# Reshaping a minibinder for a PqqD family chaperone

Our target was a lasso peptide biosynthesis PqqD family chaperone from Actinomycetes.

Target sequence: MAWSLNDGVTVAETPDGVVLLDEREGRYWQLNDTGGVVLRSLLEGGGAERAVAELRRRYPSAGDVVAADVQKVVGRLKASGMVRDES

Starting minibinder: MTVKEALREFLREARKYTPPPDEPKFYAGVDENGNGIGLQAEPIREEDREKVYRLFRRLQRFVEENR

The predicted pose of the binder on its target:
């Protein structure tokens, strides 16, 4: 599944977090470093699955909950107008 | 100036033009220590949008030039 930033959204990525600027709605969004992992995986074509694998590696005791948490974040990014599913 | 310091300066300066958000910070939890996946929307006052866009473009350029 391919994802891209929505029209009018631009990004500044740092090791400590991500800022997304939404010029259409006049908002910016702050993501923490784990949110950056999710976003980067989507934009690089790894999808939610690569984000889940990386977060499971970082947080092994979280187990199966990671996949549900990643899906919630992807849903929020989509609903907020930051990313779109390219089908 | 480091990229971390540039991000902090952007957030400090942009806050002057962003009222408190109407929505709470969103977290999806992934570990038992409270380290979750966080997102925060920061609305920009309509009359100040261009000021924040200029600040953001400076941050973006700095990050790109220092990668």
């Amino acid at each position: 599944m391919a994802w891209s930033l929505n029209d009018g959204v631009t990004v500044a990525e740092t090791p400590d977090g991500v800022v997304l600027l939404d010029e259409r709605e006049g908002r910016y969004w702050q993501l923490n470093d784990t949110g950056g992992v999710v976003l980067r995986s989507l934009l690089e074509g790894g999808g939610a699955e690569r984000a889940v694998a990386e977060l499971r590696r970082r947080y092994p005791s979280a187990g199966d909950v990671v996949a549900a948490d990643v899906q919630k974040v992807v849903g929020r990014l989509k609903a907020s107008g930051m990313v779109r599913d390219e089908s | 100036m480091t990229v971390k310091e540039a991000l902090r300066e952007f957030l400090r300066e942009a806050r002057k033009y962003t009222p408190p958000p109407d929505e709470p910070k969103f977290y999806a939890g992934v570990d038992e220590n409270g380290n979750g996946i966080g997102l925060q929307a920061e609305p920009i006052r309509e009359e100040d949008r261009e000021k924040v866009y200029r600040l953001f473009r400076r941050l973006q350029r700095f990050v790109e030039e220092n990668r």

Every structure and every effect on binding described here came from computation, and none was measured in an experiment.

## Variant 1

We begin with the binder swaps L11A+L39M+L59H, which left predicted affinity far below that of the starting design. L39, on the second strand, had rested against target L31 and L77, while the helical L11 and L59 had met target Q30 and A12. Losing these leucines may have weakened nonpolar packing, but the variant could not be placed reliably on the target.

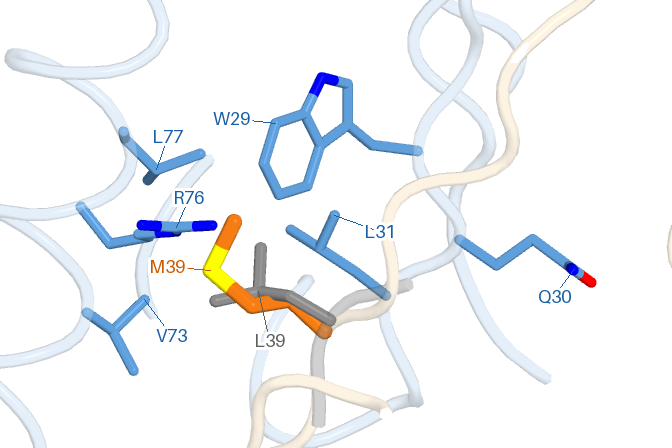
L39M, with the old side chain gray, the new one orange, and target residues including L31, R76 and L77 blue. Dashes in these pictures mark polar contacts in a single prediction; only those that persist from model to model count as bonds in the text.

## Variant 2

With G29I+E42Q, predicted affinity was essentially unchanged. The new loop isoleucine reached target V66 and D69. On the second strand, Q42 kept the backbone pairing with target Y28 but lost the hydrogen bond to target Q30. Perhaps gain and loss cancelled, or neither mattered much. The starting design remained the current lead.

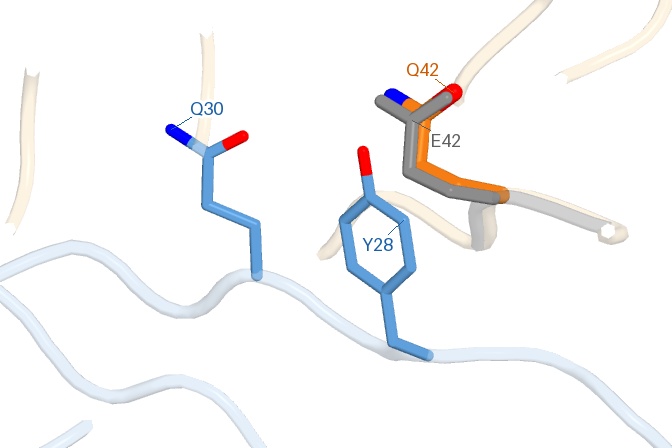
E42Q beside target Y28 and Q30.

## Variant 3

F10Y+L11I+R57Y lowered predicted affinity. Both first-helix positions kept their neighbors, target V19, Y28 and Q30. On the second helix, Y57 replaced a salt bridge to target E23 with a hydrogen bond and some packing. The missing charge pair is a plausible cause, though the other swaps may have contributed.

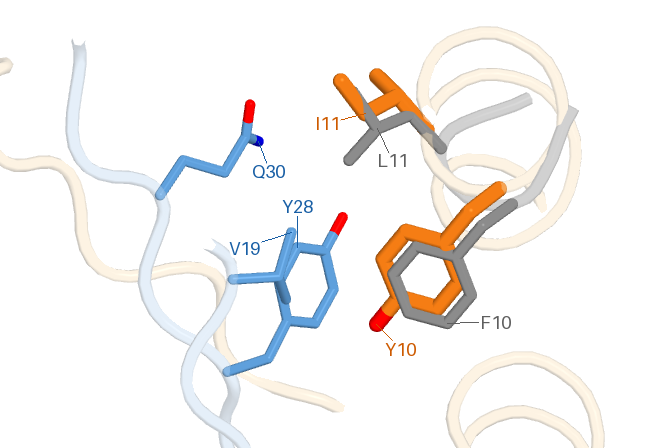
F10Y+L11I with target V19, Y28 and Q30.

## Variant 4

Predicted affinity was much lower for A14I+I37D+Y53V, and no dependable complex emerged. Consider where the strand residue I37 had been: among target V38, V70 and V73, and next to D69. An aspartate there would bring charge into a greasy patch beside another acid. The helix swaps may also have disturbed packing on target Y28 and L21.

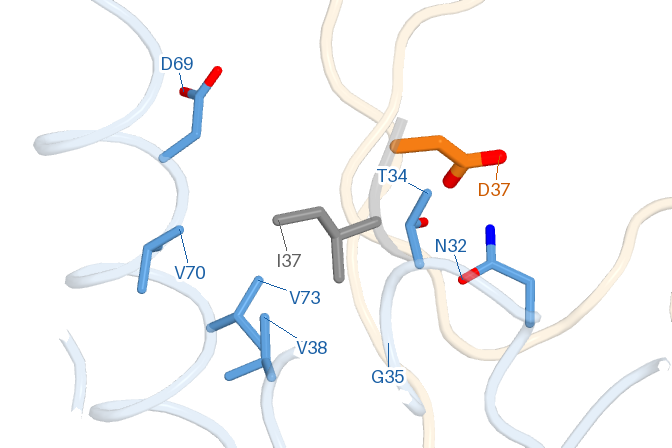
I37D laid onto the earlier pose, near target T34, V38, D69, V70 and V73.

## Variant 5

F10Y+P43M+Y53H also sent predicted affinity far lower. Binder Y53 had leaned on target L21 and hydrogen-bonded to the backbone of target E23, F10 had covered target V19 and Y28, and the strand residue P43 had made little contact. More polar rings may have suited those surfaces poorly, but the modelled pose was too uncertain to tell.

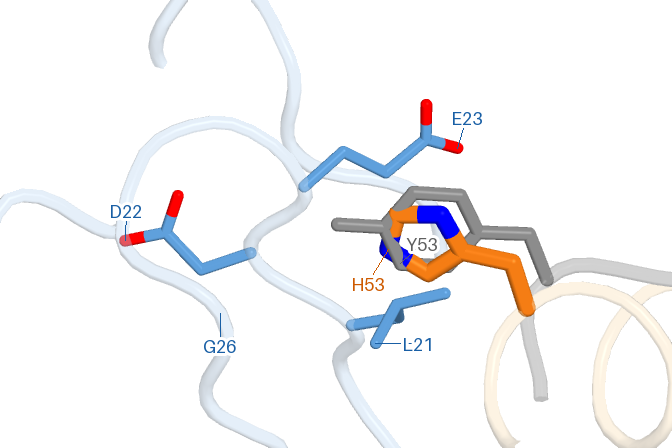
Y53H near target L21, D22, E23 and G26.

## Variant 6

For D31P+Q40F+F56L, predicted affinity was again much lower. F56, on the binder's second helix, had spanned target T10, V11, A12, V19 and L21, a lot of surface for a leucine to cover. The other swaps altered a loop by target Y59 and a strand position paired with target Q30. With no trustworthy pose, we cannot separate these effects.

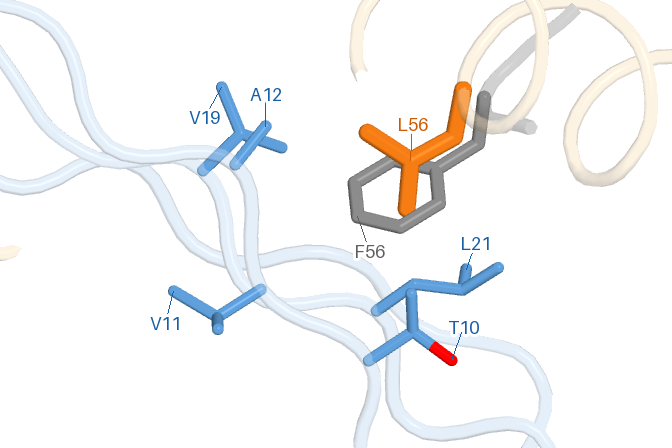
F56L against target T10, V11, A12, V19 and L21.

## Variant 7

T18F+I44L lowered predicted affinity sharply and left the binding mode unresolved. Both original loop residues had touched target Y28, and I44 had also shared a backbone hydrogen bond with target G26. A bulky ring and a differently branched side chain may have fitted badly around that tyrosine.

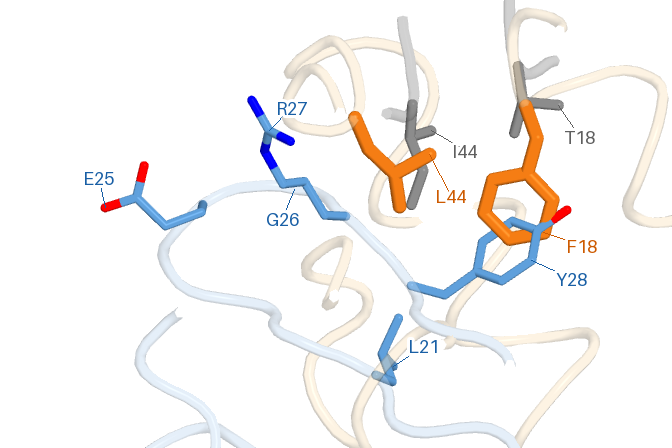
T18F+I44L laid onto the earlier pose, by target G26, R27 and Y28.

## Variant 8

Next came T18E+V30L, with far lower predicted affinity. In the binder's loops, E18 gained a hydrogen bond to target Y28, but L30 lost the valine's contact with target D69 and only grazed N32. Farther away, the salt bridge from binder R57 to target E23 disappeared, which suggests a wider shift in the fit.

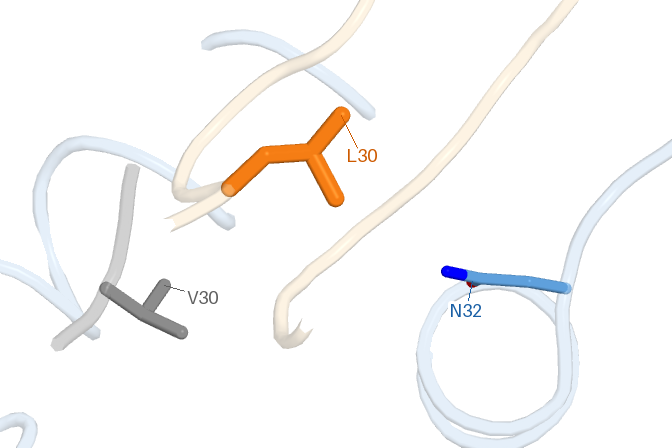
V30L near target N32, with the old binder laid onto the new pose.

## Variant 9

A14G+R67L gave lower predicted affinity. The methyl group of binder A14 had sat against target Y28, and glycine all but gave up that contact. Glycine also tends to loosen a helix. At the binder's tail, L67 merely brushed target E13, probably offering little in return.

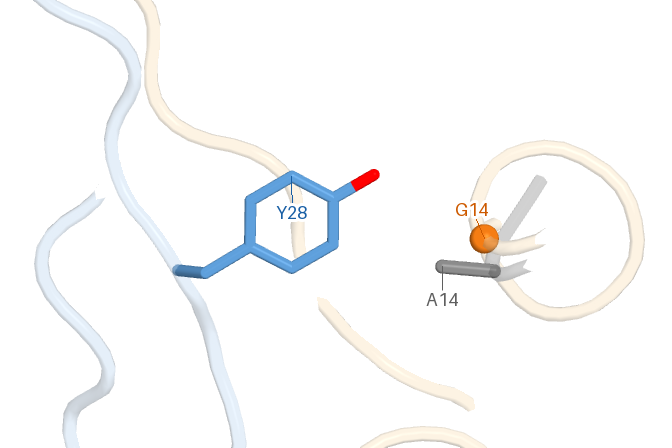
A14G next to target Y28.

## Variant 10

N35Y+G38Y gave higher predicted affinity and became the current lead. The loop residue N35 had lacked a steady partner, whereas Y35 lay against target Y59, A62 and V66 and hydrogen-bonded to D69. On the second strand, Y38 kept the backbone bonds to target N32 and added packing there. The new coverage apparently outweighed the contacts lost by binder D31 and I37, though neither tyrosine was tested alone.

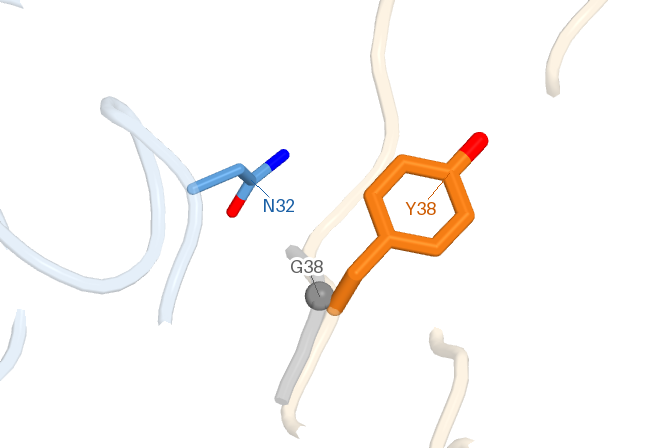
G38Y beside target N32.

## Variant 11

Against that new lead, Y35V+I37M+R49Y had lower predicted affinity. Binder V35 retained only target Y59, and Y49, on the second helix, lost the arginine's hydrogen bond to the backbone of target E25. Notice that M37 touched more of the target than isoleucine had, yet the variant as a whole still lost ground.

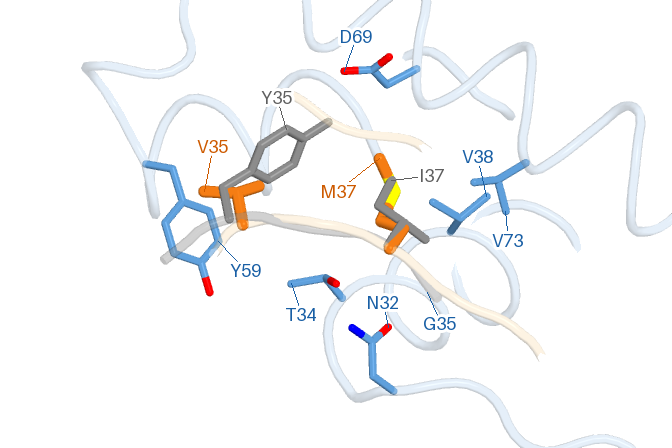
Y35V+I37M with target residues including T34, Y59, D69 and V73.

## Variant 12

Predicted affinity came out far lower with Y35M+A41L+L59R. No reliable pose was found, so we can only reason from the old contacts. Methionine could not supply the hydroxyl of Y35 near target D69, leucine on the strand may have crowded target W29, and arginine placed a charge where the helix had met target A12.

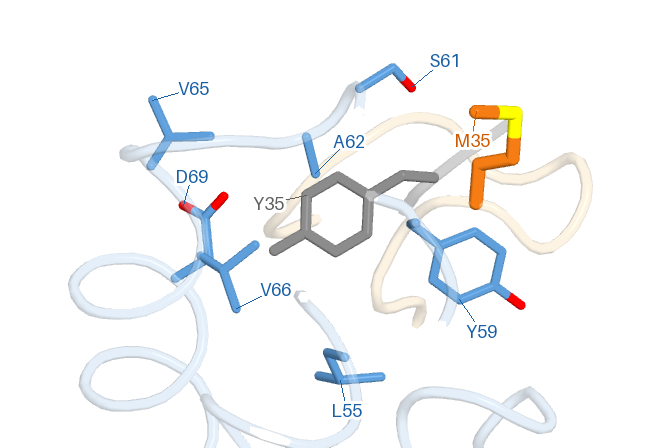
Y35M near target Y59, A62, V66 and D69.

## Variant 13

I44L+Y53K lowered predicted affinity. Binder L44 preserved the loop's contacts with target G26, R27 and Y28, while K53 still touched target L21 and even formed a salt bridge with target E23. The contacts alone do not explain this result.

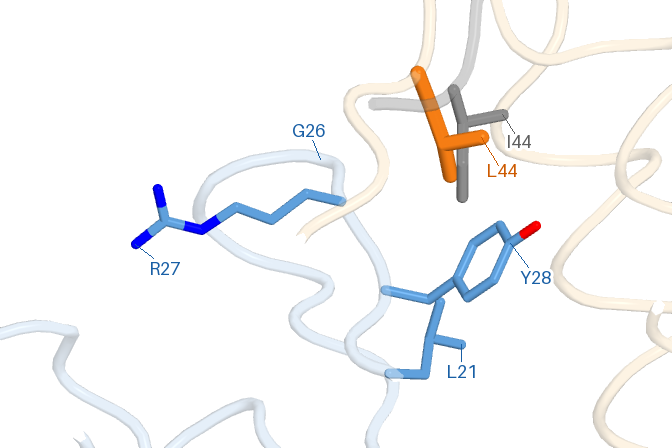
I44L with target L21, G26, R27 and Y28.

## Variant 14

With Q40R+E42F+L59F, predicted affinity was higher, and all three swaps joined the current lead. Binder R40 and F42 maintained the backbone pairing with target Q30 and Y28, although the glutamate's hydrogen bond to Q30 was lost. On the second helix, F59 reached beyond target A12 to T14 and V19, and binder Q60 and V63 gained packing nearby. Fuller coverage of this largely nonpolar surface is a reasonable explanation, but no swap was isolated.

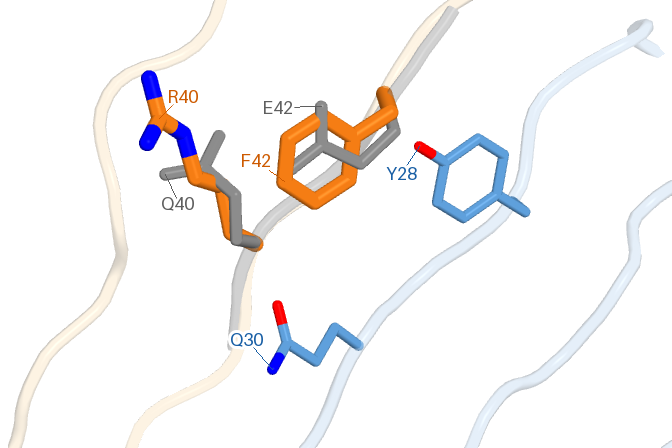
Q40R+E42F alongside target Y28 and Q30.

## Variant 15

T18E+F26L+L39E brought much lower predicted affinity. On the first strand, L26 lost the ring's contacts with target K72, V73 and R76, and the loop residue E18 scarcely reached target Y28. Binder E39 did form a salt bridge with target R76, but its charge sat against target W29 and L31, where shedding water was probably costly.

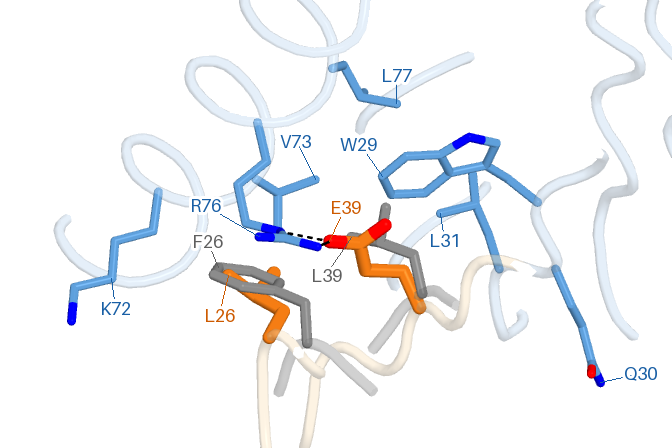
F26L+L39E among target W29, L31, K72, V73 and R76.

## Variant 16

E23P+A28L+Y53F moved predicted affinity higher, making this variant the current lead. On the first strand, L28 added target K72 to the existing contact with D69. Binder F53 kept its ring against target L21 and E23 without the old hydrogen bond. The binder's own E23, in a loop, gave up salt bridges to target R27 and R76 on becoming proline. Those polar links seemed dispensable, at least in this combination.

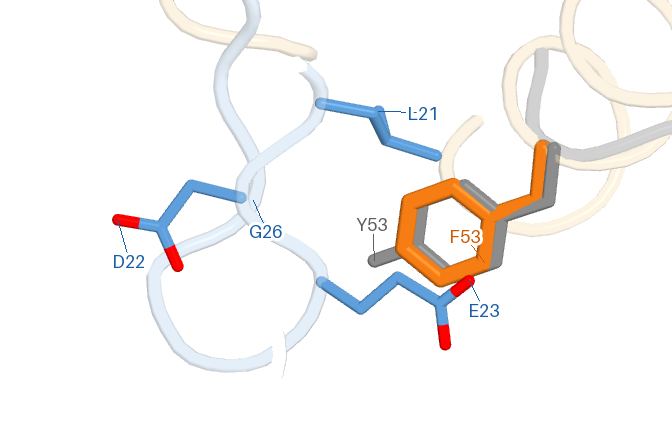
Y53F near target L21, D22, E23 and G26.

## Variant 17

Predicted affinity was far lower after L28D+Y35V+I37E. Binder positions 28 and 35 lost all steady contact, and E37 left its site by target T34, D69 and V73 to pair with R76. As in variant 4, acid introduced near target D69 may have been repelled, here compounded by the loss of the tyrosine.

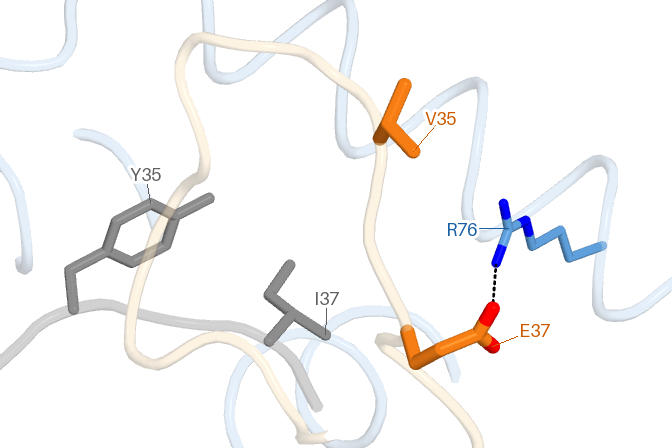
Y35V+I37E with target R76, the old binder laid onto the new pose.

## Variant 18

L7N+L28N+I37N made predicted affinity much lower. On the first helix, N7 touched target T14 in place of D16 and G17, while N28 kept the leucine's neighbors. Binder N37 lost the packing against target T34, D69 and V73, hinting that even an uncharged polar residue suited this site poorly.

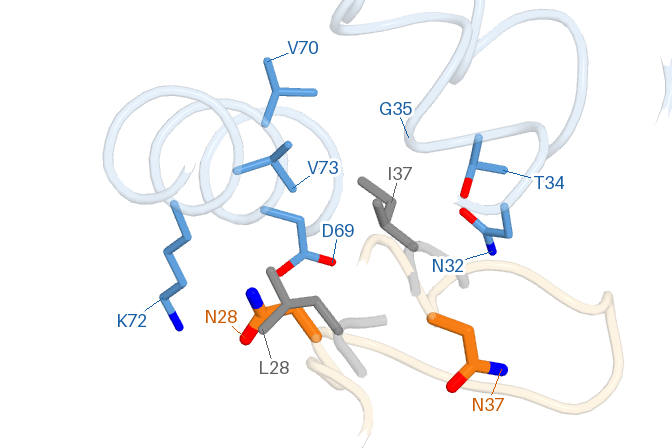
L28N+I37N near target N32, T34, D69, K72 and V73.

## The resulting design

The best design was variant 16, with predicted affinity far higher than at the start and a confidently modelled interface. Altogether it carried E23P+A28L+N35Y+G38Y+Q40R+E42F+Y53F+L59F.

Final sequence: MTVKEALREFLREARKYTPPPDPPKFYLGVDENGYGIYLRAFPIREEDREKVFRLFRRFQRFVEENR

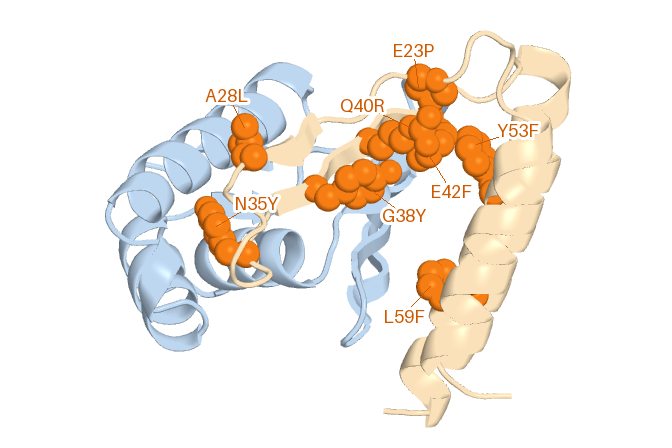
The whole final complex, with the target pale blue, the binder pale orange, and side chains that differ from the start as orange spheres.

## What this target wants

So what should we take away? The predictions favored a binder whose backbone at positions 38, 40, 42 and 44 paired with target N32, Q30, Y28 and G26, with hydrophobic packing on either side.

Toward the target's helices, they favored tyrosine at binder position 35, an aromatic ring at 26, and aliphatic side chains at 28, 37 and 39. Over the target's strands, they favored phenylalanines at 53, 56 and 59, with binder R57 paired to target E23. Around target Y28, the best model kept binder F10, A14 and I44 and added F42.

The predictions argued against acidic or polar residues at 37, acids at 28 or 39, and giving up the rings at 26, 35, 53 or 56. Even the conservative I44L appeared only in variants with lower predicted affinity, and a new salt bridge was no guarantee of improvement. Because the swaps always came in groups, each of these preferences remains an inference.